Interviewer: What is the target, and where is the site?

Designer: It is the UPF0122 protein GYA09_06720 from Bacillota, and the site lies almost entirely on helices. The binder is a nanobody. All structures and binding effects here are computed predictions, not measurements.

Interviewer: The target sequence is: MTVRDQMKKICYSSPEYVHEIALLRDLYEDLLTPRQREVAELRFDEDLSLSEIAQRLGISRQGCDDAIKRCVKALFLYEQKLGMKQKIERFDQCLKEIKELCETMDSSNWQEHRERALMIIDQNDAWGEYDNGV

The starting nanobody is: QVQLVESGGALVQPGGSLRLSCAASGFPDIFATYRWYRQAPGKEREWVAGIRLRTNRISYEDSVKGRFTISRDDARNTVYLQMNSLKPEDTAVYYCAKLDPGLWGKGGTYWGQGTQVTVSS

Backbone model:
């Protein structure tokens, strides 16, 4: 799905986009302009309507909507280029799988569970591989 | 599915204090956003406070600033709302909401059942 396709979904405003955008904001909000951050905080943290934000900031409702759209577009573009959400999703899944192995471990299965946990770690160990030295 | 359980609501006198808890089931999620809302009888639900767990960014509605404090316990997967200097206008059902970013598929906003806070003499 392209950034343009994601923006079309957001332009129709769905409650699903509010929570999906929350992680992107946590990752990339420091790359937004101060105005973009301000509008995003009012819309996504304080849950204000477009009309309430427009009144507070002294701008038109259309101007508020345009600012939100530009903010969301920037967030998706940063994820397209940097992929931090994708990397976090992978690590979080690994952590959850390892936690479940530890929680279900007992005297009859501990060797198998240990081996599975190490396999999960090894399959993801090359994520941030650096210089092999010289 | 994430389940949220609020607790700590009670009847208190004006000037009193309460601590509300919002315990989430499942794996601790340090990228979630939590919000507290309240709804008084005959009124629309209103946002009270929120915390973004990754950044520890906390915000409050103006009428509760200085009286309410949000905090977290990541090990217990729980968010708290300490309410001091309670006023009759704070009387409401308090709801916890979790904004799950959808790391494991379809995300969503999850709500607890609410806990009643009554401030009266």
């Amino acid at each position: 799905m392209t950034v343009r396709d994601q923006m079309k979904k957001i332009c129709y405003s769905s409650p699903e986009y509010v929570h999906e955008i929350a992680l992107l904001r946590d990752l990339y909000e420091d790359l937004l302009t101060p105005r973009q951050r301000e509008v995003a905080e009012l819309r996504f943290d304080e849950d204000l309507s477009l009309s309430e934000i427009a009144q507070r900031l002294g701008i038109s409702r259309q101007g508020c909507d345009d600012a939100i759209k530009r903010c969301v577009k920037a967030l998706f573009l940063y994820e397209q280029k940097l992929g931090m959400k994708q990397k976090i999703e992978r690590f979080d899944q690994c952590l959850k799988e390892i936690k479940e192995l530890c929680e279900t471990m007992d005297s009859s299965n501990w060797q198998e569970h240990r081996e599975r946990a190490l396999m999960i770690i090894d399959q993801n160990d090359a994520w941030g591989e650096y210089d092999n030295g010289v | 599915q994430v389940q949220l359980v609020e607790s700590g609501g009670a009847l208190v006198q004006p000037g009193g204090s309460l601590r509300l808890s919002c315990a989430a089931s499942g794996f601790p999620d340090i990228f979630a956003t939590y919000r507290w809302y309240r709804q008084a009888p005959g009124k629309e639900r209103e946002w009270v406070a929120g915390i973004r767990l990754r950044t520890n960014r906390i915000s409050y509605e103006d009428s509760v600033k200085g009286r309410f404090t949000i905090s977290r316990d990541d090990a217990r997967n729980t968010v708290y709302l300490q309410m001091n200097s309670l006023k009759p206008e704070d009387t409401a059902v308090y709801y916890c909401a979790k904004l799950d970013p959808g790391l494991w598929g379809k995300g969503g906003t999850y709500w607890g059942q609410g806990t009643q806070v009554t401030v009266s003499s």

Numbering runs sequentially along each chain, with no antibody scheme, and every mutation is in the binder. Does W104->F give better affinity than the starting design has?

Designer: No, predicted affinity is about equal. This puts a smaller aromatic ring in CDR3, the third binding loop. Neither design can be placed reliably on the target, and the start remains the running best.

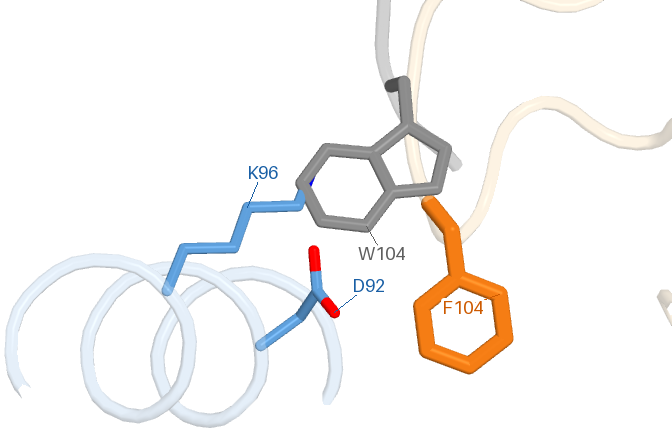
W104->F in overlaid designs near target D92 and K96, with the old side chain gray, the new one orange and target residues blue. Here and below, any dashes link polar atoms that lie close in one sampled model; the text counts only contacts that most of the models share.

Interviewer: Is R35->S + L99->R + G107->L an upgrade?

Designer: No, a predicted downgrade. CDR1 loses a positive charge, while CDR3 gains one and trades a flexible glycine for leucine. With no dependable pose for either design, contacts cannot say which change hurts.

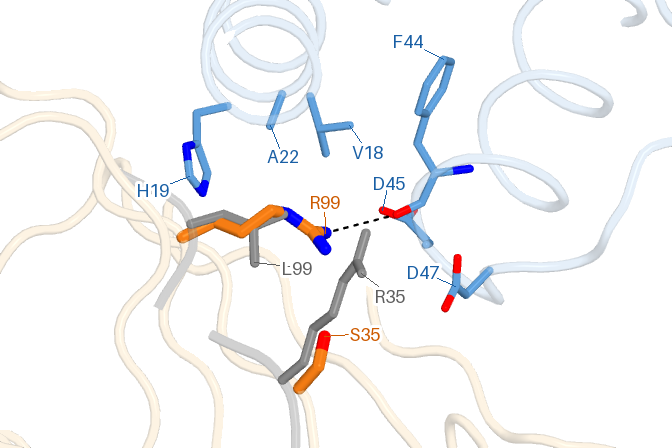
L99->R and R35->S with target V18, H19, A22, F44, D45 and D47.

Interviewer: With F27->Y + R54->K + D100->S, would the binder hold the target more firmly?

Designer: No, less firmly, by prediction. The variant adds a hydroxyl in CDR1, exchanges one basic side chain for another in CDR2 and removes an acid from CDR3. Its placement is uncertain too, so the loss goes unexplained.

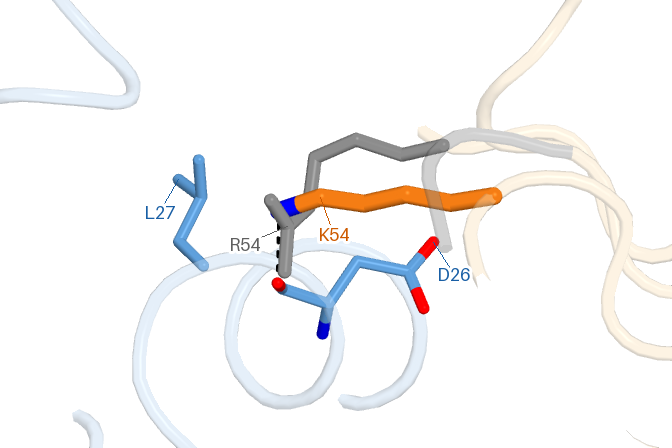
R54->K with target D26 and L27.

Interviewer: Explain briefly how K106->M changes binding.

Designer: It leaves predicted binding about as is. An uncharged side chain replaces a CDR3 lysine without settling the binder into a pose, so the start is still the running best.

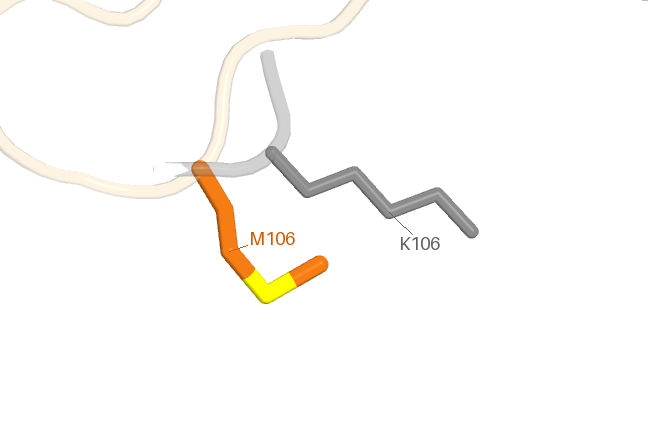
K106->M in overlaid designs, with no target residue near enough to draw.

Interviewer: Does binding survive F27->M intact?

Designer: Yes, predicted binding is about the same. A flexible methionine replaces an aromatic ring in CDR1 and makes no consistent contact with the target, which may be why it matters little. It is not carried forward.

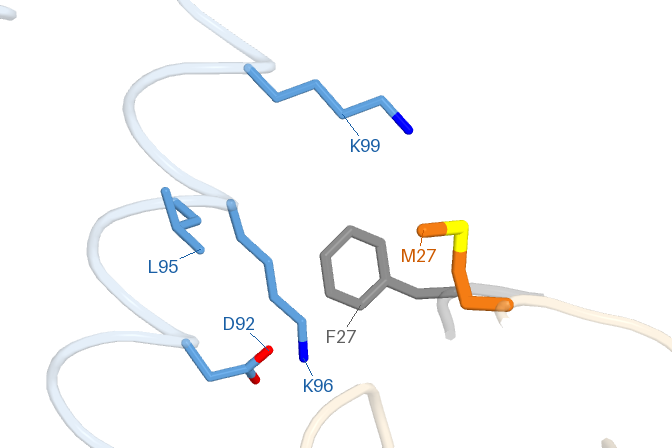
F27->M with target D92, L95, K96 and K99.

Interviewer: Does P101->Y reduce binding?

Designer: No, it greatly increases predicted binding, and this variant becomes the running best. The proline version has no reliable pose. Now Y101 in CDR3 rests against target A22, L23 and D26 and forms a hydrogen bond with that aspartate. Tyrosine plausibly suits this spot because its ring can cover nonpolar surface while its hydroxyl can reach an acid. Removing proline may also free the loop's backbone.

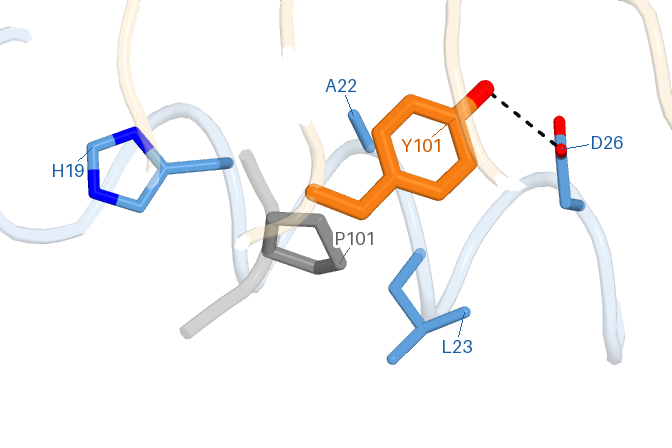
P101->Y with target H19, A22, L23 and D26.

Interviewer: Does T55->V give better affinity than the running best has?

Designer: Yes, better predicted affinity, and it is kept. In CDR2, a methyl takes the place of threonine's hydroxyl. Both side chains lie against target D26, and binder R57 stops packing against target E29, so the contacts do not explain the gain.

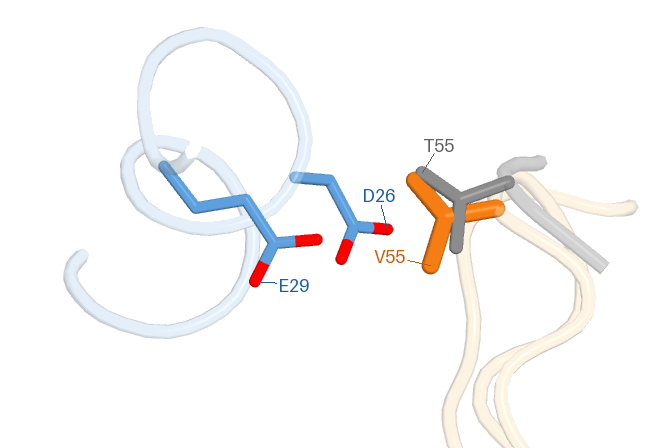
T55->V with target D26 and E29.

Interviewer: Is R52->D + Y101->I + W104->Q an upgrade?

Designer: No, a large predicted downgrade, with no trustworthy pose. In the running best, R52 in CDR2 forms salt bridges with target D26, E29 and D45, so an aspartate there probably meets repulsion. The variant also gives up the binder's Y101 ring and hydroxyl, and its W104, which leans on target K96. This combination cannot apportion the blame.

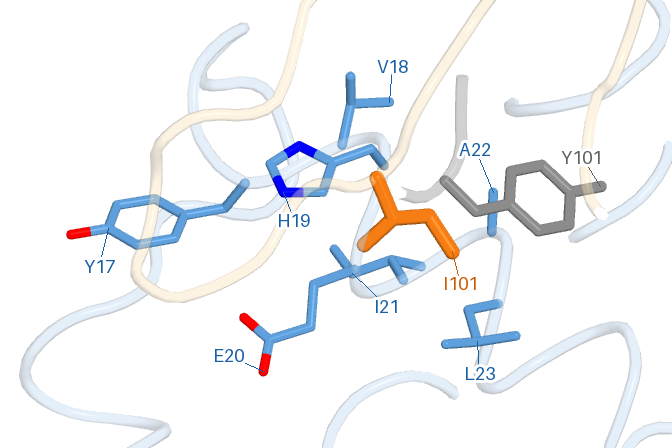
Y101->I in overlaid designs, with the target stretch from Y17 to L23.

Interviewer: Would T33->S + W104->F + G107->A make the binder hold on more firmly?

Designer: Yes, more firmly in the prediction, making this the running best. Position 33 in CDR1 has no stable contact before or after. In CDR3, where W104 lies against target K96, F104 meets target I88 and D92 and makes a backbone hydrogen bond to K96. Binder G107 only grazes target H19, whereas A107 sits against it.

Nearby, binder G108 and T109 gain hydrogen bonds to target H19, while those from binder Y101 to target D26 and binder L103 to target K96 disappear. A closer fit around the histidine may help, but no mutation is isolated here, and the neutral result for W104->F alone comes from a different background.

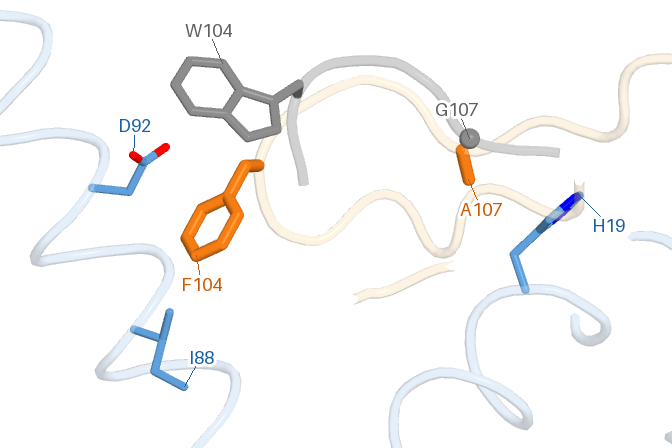
W104->F and G107->A in overlaid designs, with target H19, I88 and D92.

Interviewer: How does V55->T change binding?

Designer: It leaves predicted binding much as it is, so valine stays. Either residue only brushes target D26 and E29, although with threonine, binder R54 gains a salt bridge to target D26. Valine's earlier advantage seems to depend on the surrounding design.

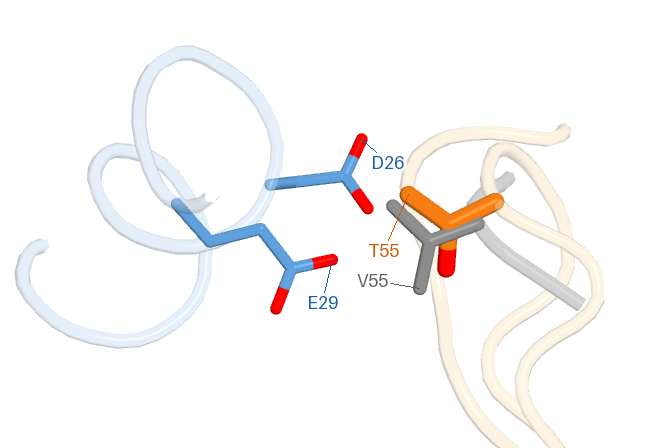
V55->T with target D26 and E29.

Interviewer: Does binding survive R35->G intact?

Designer: No, it is predicted to weaken. R35 in CDR1 forms a salt bridge with target D47, a loop residue, and a hydrogen bond with the backbone of target F44. Glycine makes neither, and binder Y37 also loses its hydrogen bond to target D47. Binder R54 gains a salt bridge with target D26, apparently too little to compensate.

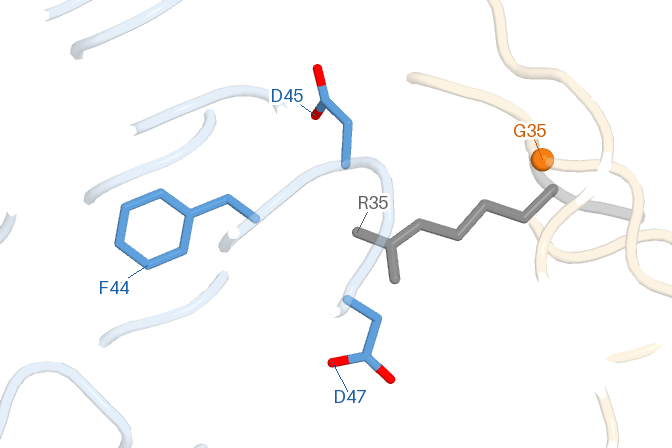
R35->G with target F44, D45 and D47.

Interviewer: Does R35->S + R52->G + R57->K reduce binding?

Designer: Yes, it sharply reduces predicted binding, and the pose becomes uncertain. All three arginines pair with target acids in the running best: R35 with D47, R52 with D26, E29 and D45, and R57, in CDR2, with E29 and E41. Lysine keeps its position's charge, but the other two charges vanish, probably spoiling the match to this acidic surface.

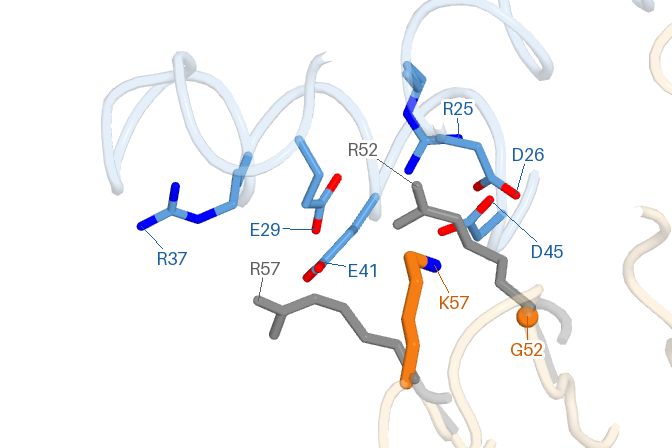
R57->K and R52->G in overlaid designs, with target R25, D26, E29, R37, E41 and D45.

Interviewer: Does R52->G alone give better affinity than the running best has?

Designer: No, far poorer predicted affinity. The arginine's salt bridges are gone, glycine scarcely reaches target D26, and the pose shifts. Binder F31 moves from target L23 to I88, and framework residues Y37 and W47 lose their hydrogen bonds to target D47 and the D45 backbone. New links from binder R35 to target D45 and binder L53 to target D26 do not rescue it. This suggests that R52 holds the whole binder in position.

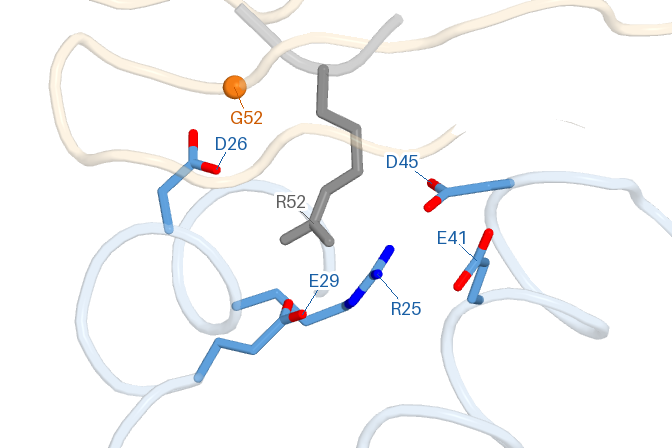
R52->G with target R25, D26, E29, E41 and D45.

Interviewer: Is R52->D by itself an upgrade?

Designer: No, a steep predicted downgrade, leaving no reliable placement. Binder R52 sits close to the like charge of target R25, which an aspartate could in principle attract. But target D26, E29 and D45 also surround the position, and their preference for a positive partner appears to dominate.

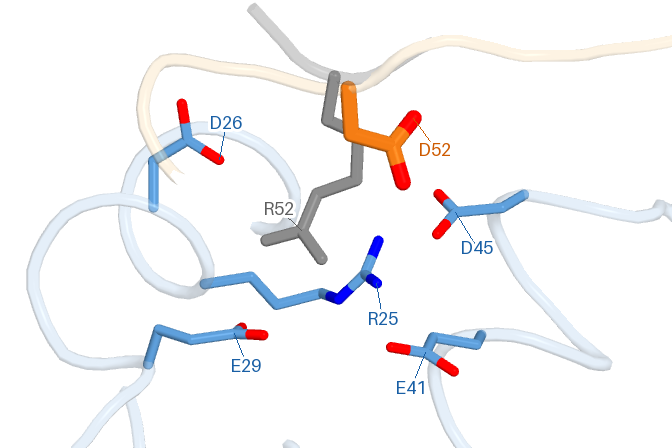
R52->D in overlaid designs, with target R25, D26, E29, E41 and D45.

Interviewer: With Y34->F + R54->F + L103->M, would the binder hold on more firmly?

Designer: Yes, it is predicted to hold more firmly, and all three are kept. Position 34 in CDR1 makes no lasting target contact either way. In CDR2, F54 still lies against target D26 but lacks the arginine's hydrogen bond to its backbone. In CDR3, M103 keeps leucine's contacts with target L23 and I88 and touches K85 instead of E89.

Binder F31 also gains contact with target D26, while binder L99 leaves target V18 and H19. Flexible methionine may fit this helical surface better, but the gain belongs to the three mutations together.

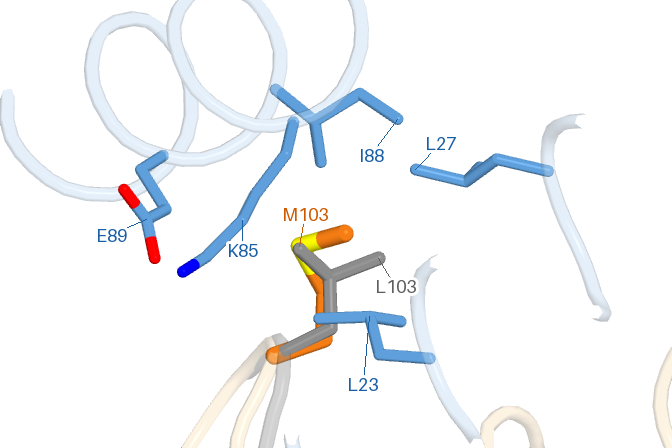
L103->M with target L23, L27, K85, I88 and E89.

Interviewer: Which design is best overall?

Designer: That last variant, which carries T33->S + Y34->F + R54->F + T55->V + P101->Y + L103->M + W104->F + G107->A. It is predicted to bind far better than the start, with a confidently modelled interface.

Its sequence is: QVQLVESGGALVQPGGSLRLSCAASGFPDIFASFRWYRQAPGKEREWVAGIRLFVNRISYEDSVKGRFTISRDDARNTVYLQMNSLKPEDTAVYYCAKLDYGMFGKAGTYWGQGTQVTVSS

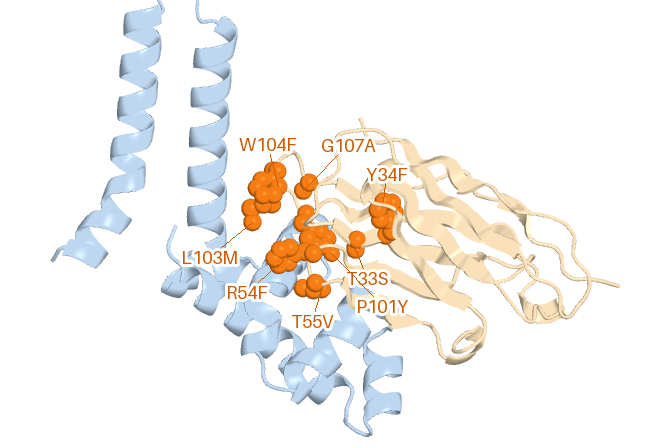
The whole final complex, with the target pale blue, the binder pale orange and side chains that differ from the start as orange spheres.

Interviewer: What does this target want from a binder?

Designer: The predictions favor positive side chains facing its acids. Binder R52 has the strongest case, bridging target D26, E29 and D45, followed by binder R35 at target D47. Binder R57 pairs with target E29, and framework Y37 and W47 add hydrogen bonds, though their individual worth is untested.

They also favor aromatic and nonpolar packing alongside those charges, most clearly tyrosine at binder position 101 against target A22, L23 and D26. With support only from combined mutations, the best design has methionine at 103 against target L23 and I88, phenylalanines at 54 and 104 against target D26 and I88 respectively, and alanine at 107 against target H19, where binder G108 and T109 form hydrogen bonds.

What they disfavor is cutting binder R35 or R52 down to glycine, or placing an acid at position 52 among the target's own.